# Substitutions in a helical minibinder against slr0729

The binder covered a surface of the Synechocystis thylakoid-associated protein slr0729 made of three parts: a loop bearing a tryptophan, a stretch of strand with aliphatic side chains beside a glycine-rich turn, and a short helix offering an aspartate and accessible backbone. All structures and binding effects described here were computed, and none was measured.

Target sequence: MTSTTPEIEALAADIGEQIAIDVAKWNLFLAEAHLHIPLAERVYPLLEKDELGRAGVEAALKDLSVAIGGGKVNISLLDALSSTMVNRLLTLLEEYQSKNF

Starting binder, 94 residues: SSELRERTEEFFYDLEDLMEEFEEEGGIDSGEIREVLERIDERIDEFSEEDRERLEKALEALFGLLENREETDDEEVYMEIMILRNMFEKILNN

A model of the two together, with the target as the first chain:
């Protein structure tokens, strides 16, 4: 891992505050779901290697799991997020890369 | 197919209608939710294997919540209806 913990934590904070599983009355932001740091850890190498793209981001999202049905069923984070949130994540990562790389 | 896309749109809007009623009334009758889920379940085999597997998991989760409705927060039911709606949205956009 070429990044320090502060850089990953900064990206994770941005992810956790901007990406939510829902957007209506009952929002569950990724920080609240405790998925923001694991996601940041998986996508940060894409930024470092200049390999950022939808496919790589979707692969990172597929690699993370969300428990639903009272904990009895697992789906991928990719399946849990709306298309709008996936697009917002892509934009957030592009902006982060532009500012920090 | 055209027919599958139209049915997928129908399911998407059925789920959005449930979400709107949830927001408006702070909850929804379990029978109404179950009716929508059963219509989706009746047609599940029409989807690709990959889509079907994801939809089946979401349906299993929701049916399970409905069986234990008294022990389940409205927030969890709403979120999982929204997740199922998002799955249909993604199918429509592919």
């Amino acid at each position: 891992m070429t990044s320090t913990t502060p850089e990953i934590e900064a990206l994770a904070a941005d992810i956790g505050e901007q990406i939510a599983i829902d957007v209506a009355k009952w929002n569950l932001f990724l920080a609240e779901a405790h998925l923001h740091i694991p996601l940041a850890e998986r996508v940060y190498p894409l930024l470092e290697k200049d390999e950022l793209g939808r496919a790589g981001v979707e692969a990172a999202l597929k690699d993370l799991s969300v428990a639903i049905g009272g904990g009895k069923v697992n789906i991928s984070l990719l399946d849990a997020l709306s298309s709008t949130m996936v697009n917002r994540l892509l934009t957030l990562l592009e902006e982060y890369q532009s500012k920090n790389f | 197919s055209s027919e599958l896309r139209e049915r997928t749109e129908e399911f998407f809007y059925d789920l959005e209608d449930l979400m709107e009623e949830f927001e408006e009334e702070g909850g929804i009758d379990s029978g109404e939710i179950r009716e929508v889920l059963e219509r989706i379940d009746e047609r599940i085999d029409e989807f690709s294997e990959e889509d079907r597997e994801r939809l089946e998991k979401a349906l299993e989760a929701l049916f399970g919540l409905l069986e234990n409705r008294e022990e389940t927060d409205d927030e969890e039911v709403y979120m999982e209806i929204m997740i199922l709606r998002n799955m249909f949205e993604k199918i429509l956009n592919n």

Binder helix 4 made most of the initial contacts, reaching from target W26 to target S82, while helix 3 lay against target I68, V73, I75 and D79. Each mutant was compared with the parent sequence, meaning the best design up to that point.

## K57V

The predicted effect of K57V was negative. In binder helix 3, the lysine had rested on target V73 and I75, whereas valine reached only V73. Binder E60 and A61 also lost touch with that target residue. Although new contacts appeared along helix 4, the long aliphatic stem of lysine seemed to cover the strand better than a short, branched side chain.

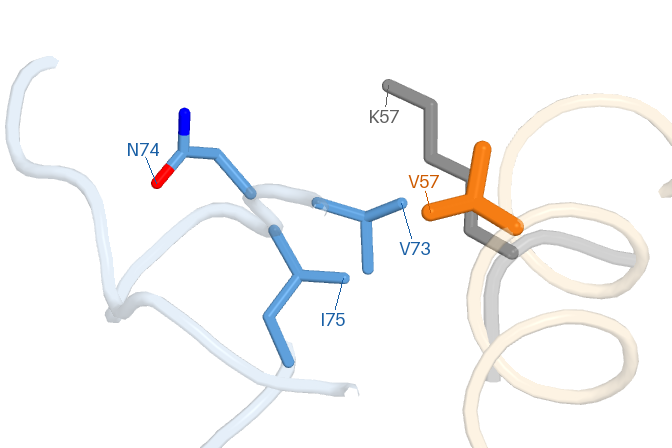
K57V beside target V73, N74 and I75, with the old side chain in gray, the new one in orange and target residues in blue. The close-ups each come from a single predicted structure, whose polar contacts are dashed; the description keeps to bonds found in a majority of the models.

## N68S

N68S, in a binder loop, probably had a negative predicted effect. Asparagine had grazed target K72, and serine made no lasting contact. Helix 4 also lost packing against target I21 and S82, for no evident local reason.

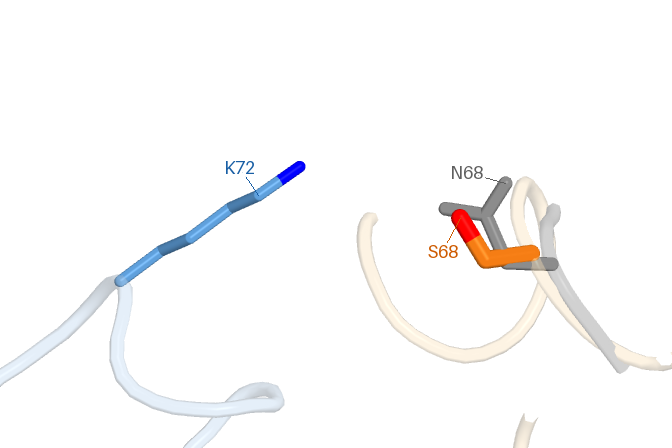
N68S near target K72.

## F12K/E60D/E75K

For F12K/E60D/E75K the predicted effect was negative, and the binder could not be placed reliably. In the parent sequence, E60 had touched target V73 and E75 target W26, while F12 had no stable partner on the target. Side-chain shortening, charge reversal or a disturbed binder fold could each have contributed.

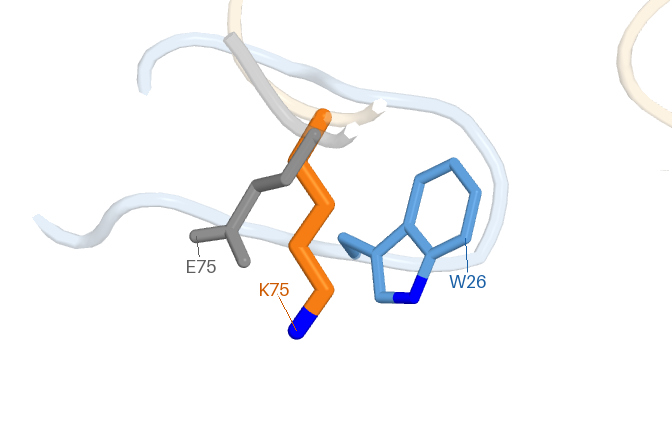
E75K near target W26.

## Y78I

The predicted effect of Y78I was likely negative. This helix 4 tyrosine had lain against target A24 and W26; isoleucine met target V23 and W26, and binder E75 lost its contact with the tryptophan. A broad aromatic ring may have suited this loop better than a branched aliphatic group.

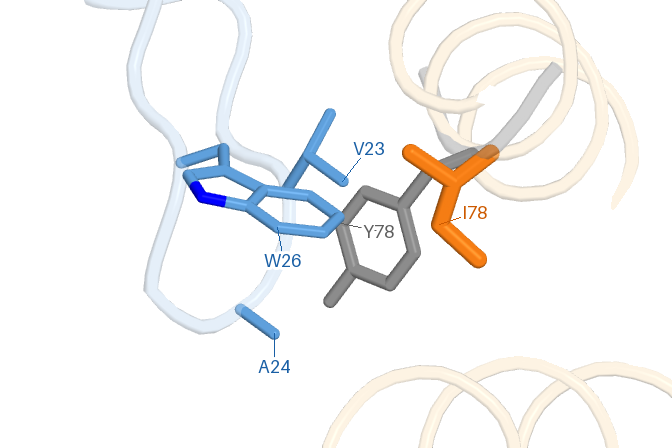
Y78I with target V23, A24 and W26.

## K90I

K90I had a strongly negative predicted effect. Near the end of helix 4, the lysine had hydrogen-bonded to the backbone of target L78, D79 and L81 and leaned on target S82. With isoleucine, no dependable binding mode emerged. An ammonium group can cap the carbonyls at a helix end, and losing that cap plausibly removed an anchor.

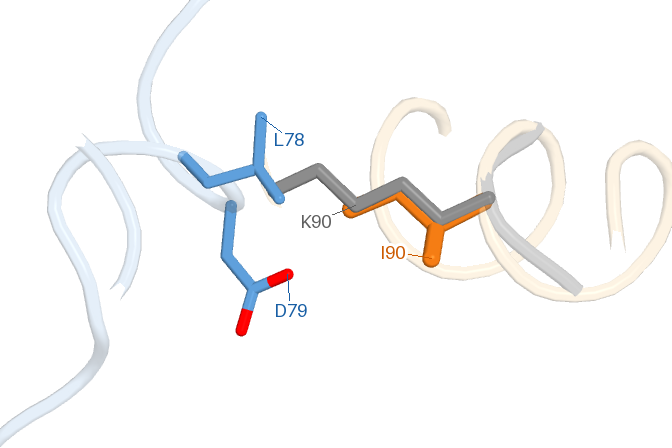
K90I near target L78 and D79, with the old binder overlaid on the new pose.

## E23I

E23I gave a slightly positive predicted effect and entered the parent sequence. The helix 1 glutamate had brushed target A24 and K25, and isoleucine brushed only K25. Elsewhere, binder D74 gained packing on target W26, which may have supplied the small benefit.

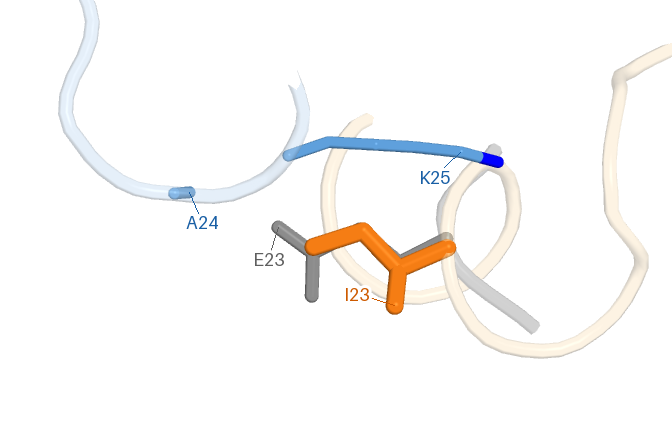
E23I beside target A24 and K25.

## F11Y/I23E

F11Y/I23E was predicted to be about neutral and was not kept. Binder position 11 made no stable target contact with either ring. The restored glutamate packed against target K25 and formed a backbone hydrogen bond with it, and binder N93 bonded to target S83. These gains may have been offset as binder D74 left target W26 and binder M87 left target D79.

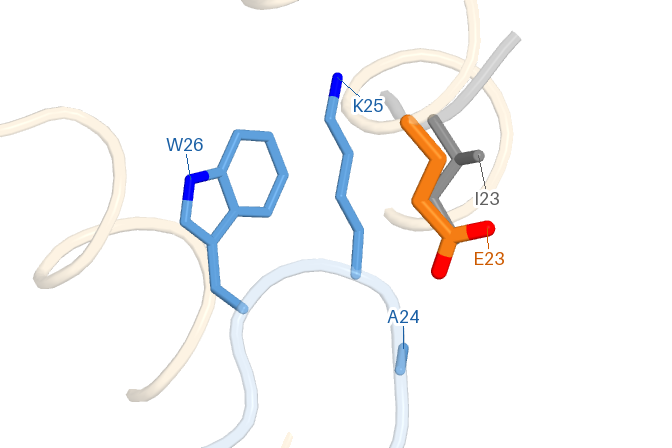
I23E with target A24, K25 and W26.

## E75Y/E76Q/N86Q

Together, E75Y/E76Q/N86Q produced a large negative predicted effect. All three helix 4 positions had engaged the target: E75 at W26, E76 at the backbone of G70, and N86 at S82. The mutant's placement was too uncertain to show which substitution mattered.

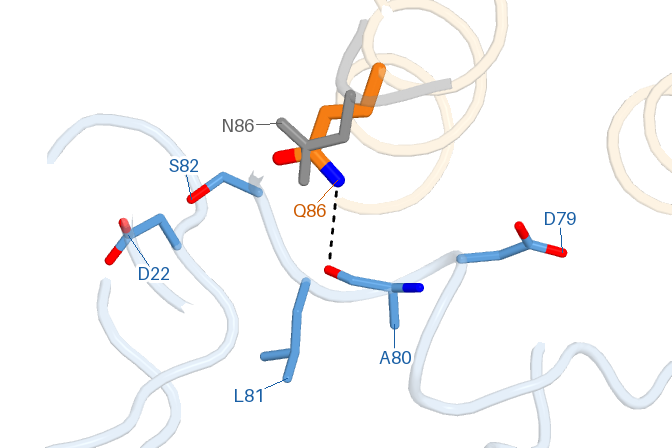
N86Q among target D22, D79, A80, L81 and S82.

## R39K/M79I/E80D

The predicted effect of R39K/M79I/E80D was positive, and all three were carried forward. Binder position 39, in helix 2, stayed off the interface. In helix 4, methionine had touched target I21, while isoleucine met target L28. Binder D80 kept the hydrogen bond to the target G69 backbone but gave up the glutamate's packing on target I68, and binder E76 and Y78 also shed contacts. Shorter, less flexible side chains may have been easier to hold in place, but the contacts alone did not explain the gain or single out its source.

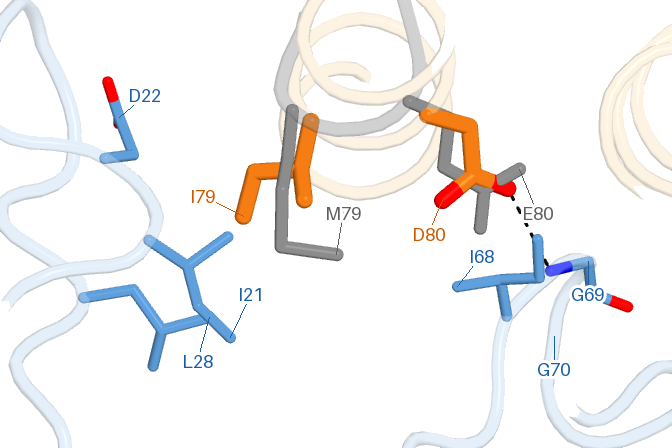
E80D and M79I with target I21, D22, L28, I68, G69 and G70.

## S30D

S30D left predicted binding essentially unchanged, and the parent sequence stood. Neither residue at this helix 2 position held a target contact. Small additions elsewhere, including binder Y78 against target D22, brought no clear benefit.

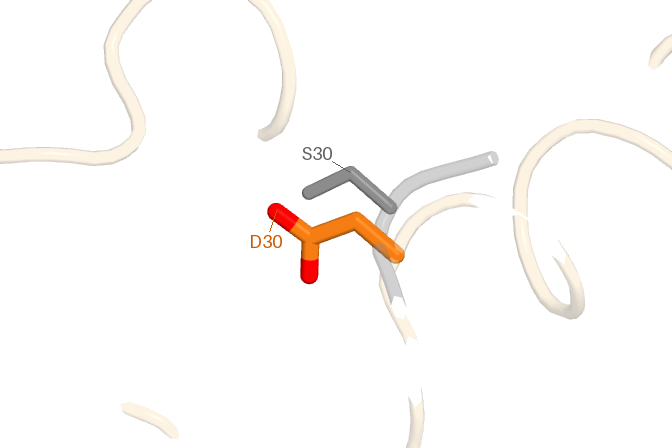
S30D, with no target residue close enough to be drawn.

## L65A/D80E

With L65A/D80E, the predicted effect was negative. Alanine lost the leucine's contact with target G69. Binder E80 kept its backbone bond there and regained target I68, and binder E76 bonded to the same turn. However, binder K57 came off target V73 and I75, and binder I83 off target I21. The lost nonpolar packing may have outweighed the added hydrogen bonds, though either substitution could have been responsible.

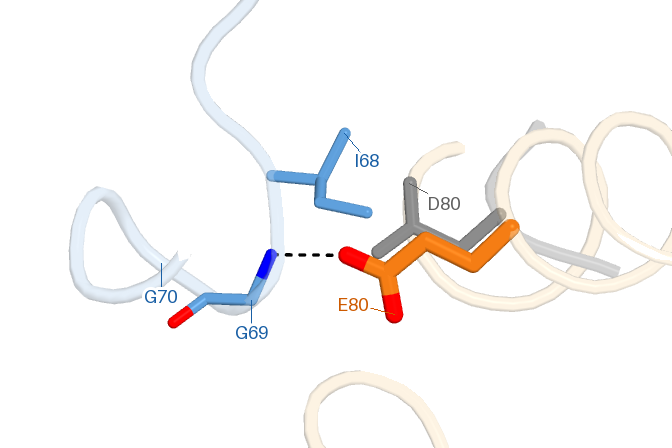
D80E beside target I68, G69 and G70.

## R54K

R54K had a positive predicted effect and joined the parent sequence. From helix 3, both arginine and lysine packed against target D79 and formed a salt bridge with it. A positive charge complemented that aspartate either way, so the contacts left the preference for lysine unexplained.

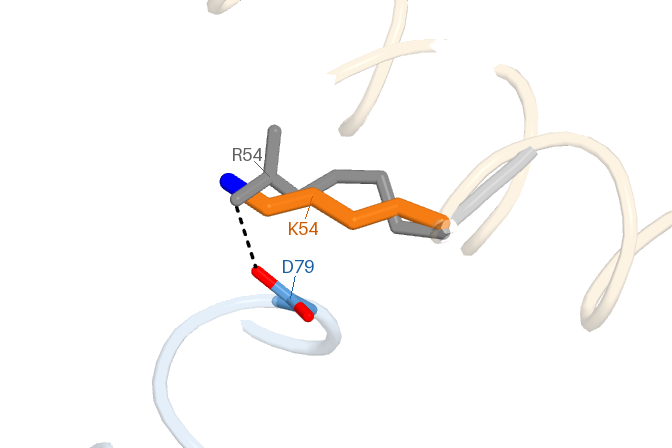
R54K with target D79.

## G26S/I79M/E89L

The predicted effect of G26S/I79M/E89L was strongly negative, and no trustworthy arrangement of the complex remained. Binder G26, in a loop, had only skimmed target K25, as I79 had skimmed target I21 and L28. Binder E89 had hydrogen-bonded to both the backbone and side chain of target S83. A leucine side chain cannot make those bonds, which offered one possible cause among the three changes.

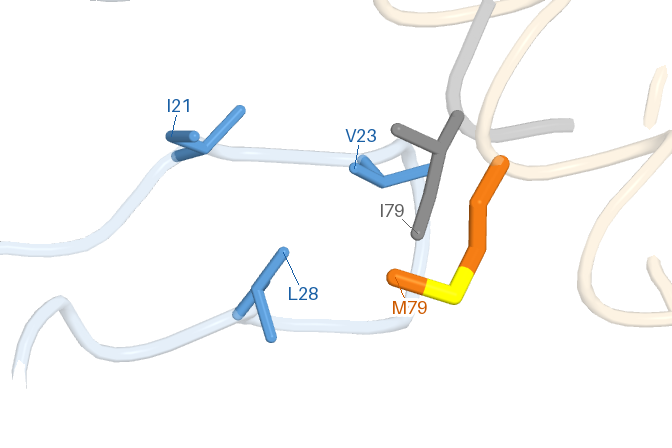
I79M near target I21, V23 and L28.

## E16D/I23E/N68S

E16D/I23E/N68S was negative in its predicted effect. Binder positions 16 and 68 had no persistent target contact before or after. Glutamate at position 23 again gained packing and a backbone hydrogen bond with target K25, while binder K90 lost its packing on target S83. The result agreed with the earlier, uncertain penalty for N68S without isolating it.

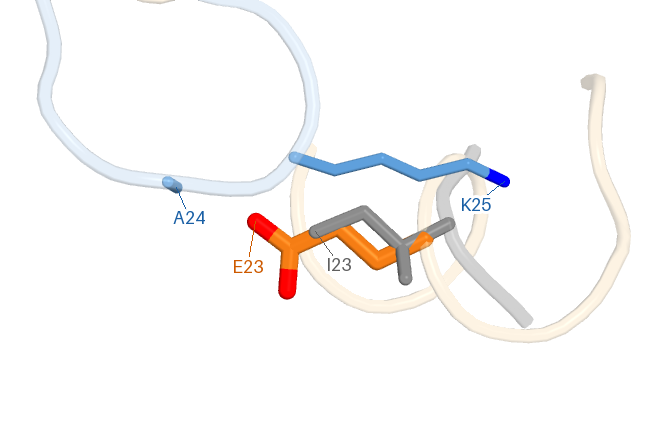
I23E beside target A24 and K25.

## K90V

For K90V, the predicted effect was negative. Valine touched target S82 but lost the lysine's hydrogen bonds to the backbone of target L78, D79 and L81. New packing of binder Y78 and M82 on target V23 did not compensate. As with K90I, the site appeared to need a hydrogen-bond donor more than nonpolar bulk.

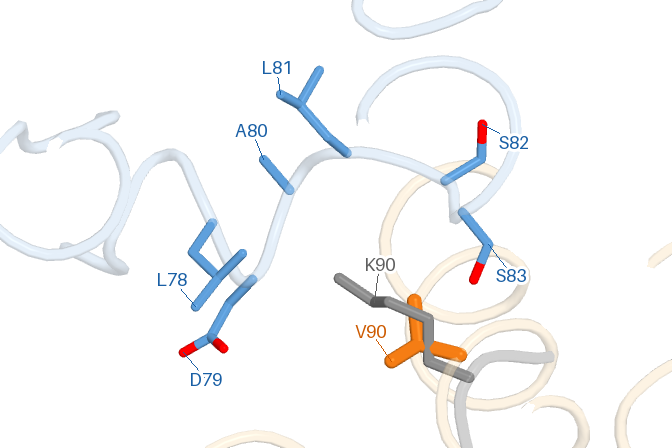
K90V with target residues L78 through S83.

## M19L/M87I

M19L/M87I brought a positive predicted effect, and both substitutions were kept. Binder position 19, in helix 1, remained without a stable target contact. In helix 4, M87 had been resting on target I75, whereas isoleucine packed against target D79. Binder Y78 gained a hydrogen bond to target D22 and binder D80 reached target I68, while binder M82 left target I21. Helix 4 may have seated better, through either substitution or both.

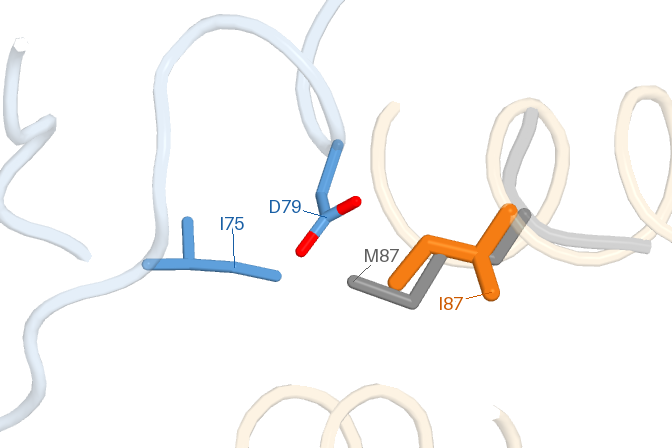
M87I near target I75 and D79.

## The resulting design

The best design carried M19L/E23I/R39K/R54K/M79I/E80D/M87I. Its predicted binding was far better than that of the starting binder, and its interface was modelled with moderate confidence.

Final sequence: SSELRERTEEFFYDLEDLLEEFIEEGGIDSGEIREVLEKIDERIDEFSEEDREKLEKALEALFGLLENREETDDEEVYIDIMILRNIFEKILNN

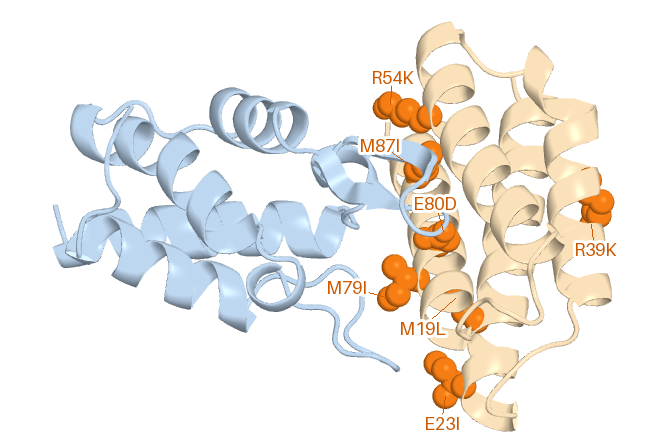
The whole final complex, with the target in pale blue, the binder in pale orange and side chains that differ from the start as orange spheres.

## What the target wants from a binder

The predictions favored a helix 4 that paired polar side chains with the target's backbone. The clearest case was binder K90, bonding to target L78, D79 and L81. Acidic residues at binder positions 80 and 89 served target G69 and S83, respectively, although neither was changed alone. On helix 3, lysine was preferred to arginine at position 54, opposite target D79.

Around these polar contacts, the favored packing came from a long side chain at binder position 57 over target V73 and, probably, an aromatic ring at 78 against target W26. The best design also placed binder L65 on target G69, I79 on target L28, I83 on target I21 and A80, and I87 on target D79, though their separate contributions were unresolved. Isoleucine at binder position 23 offered at most a slight advantage.

The predictions argued against replacing binder K57 or K90 with branched hydrophobic residues. They also disfavored the combined substitutions that disturbed binder E75, E76, N86 or E89, each of which left the complex without a reliable binding mode.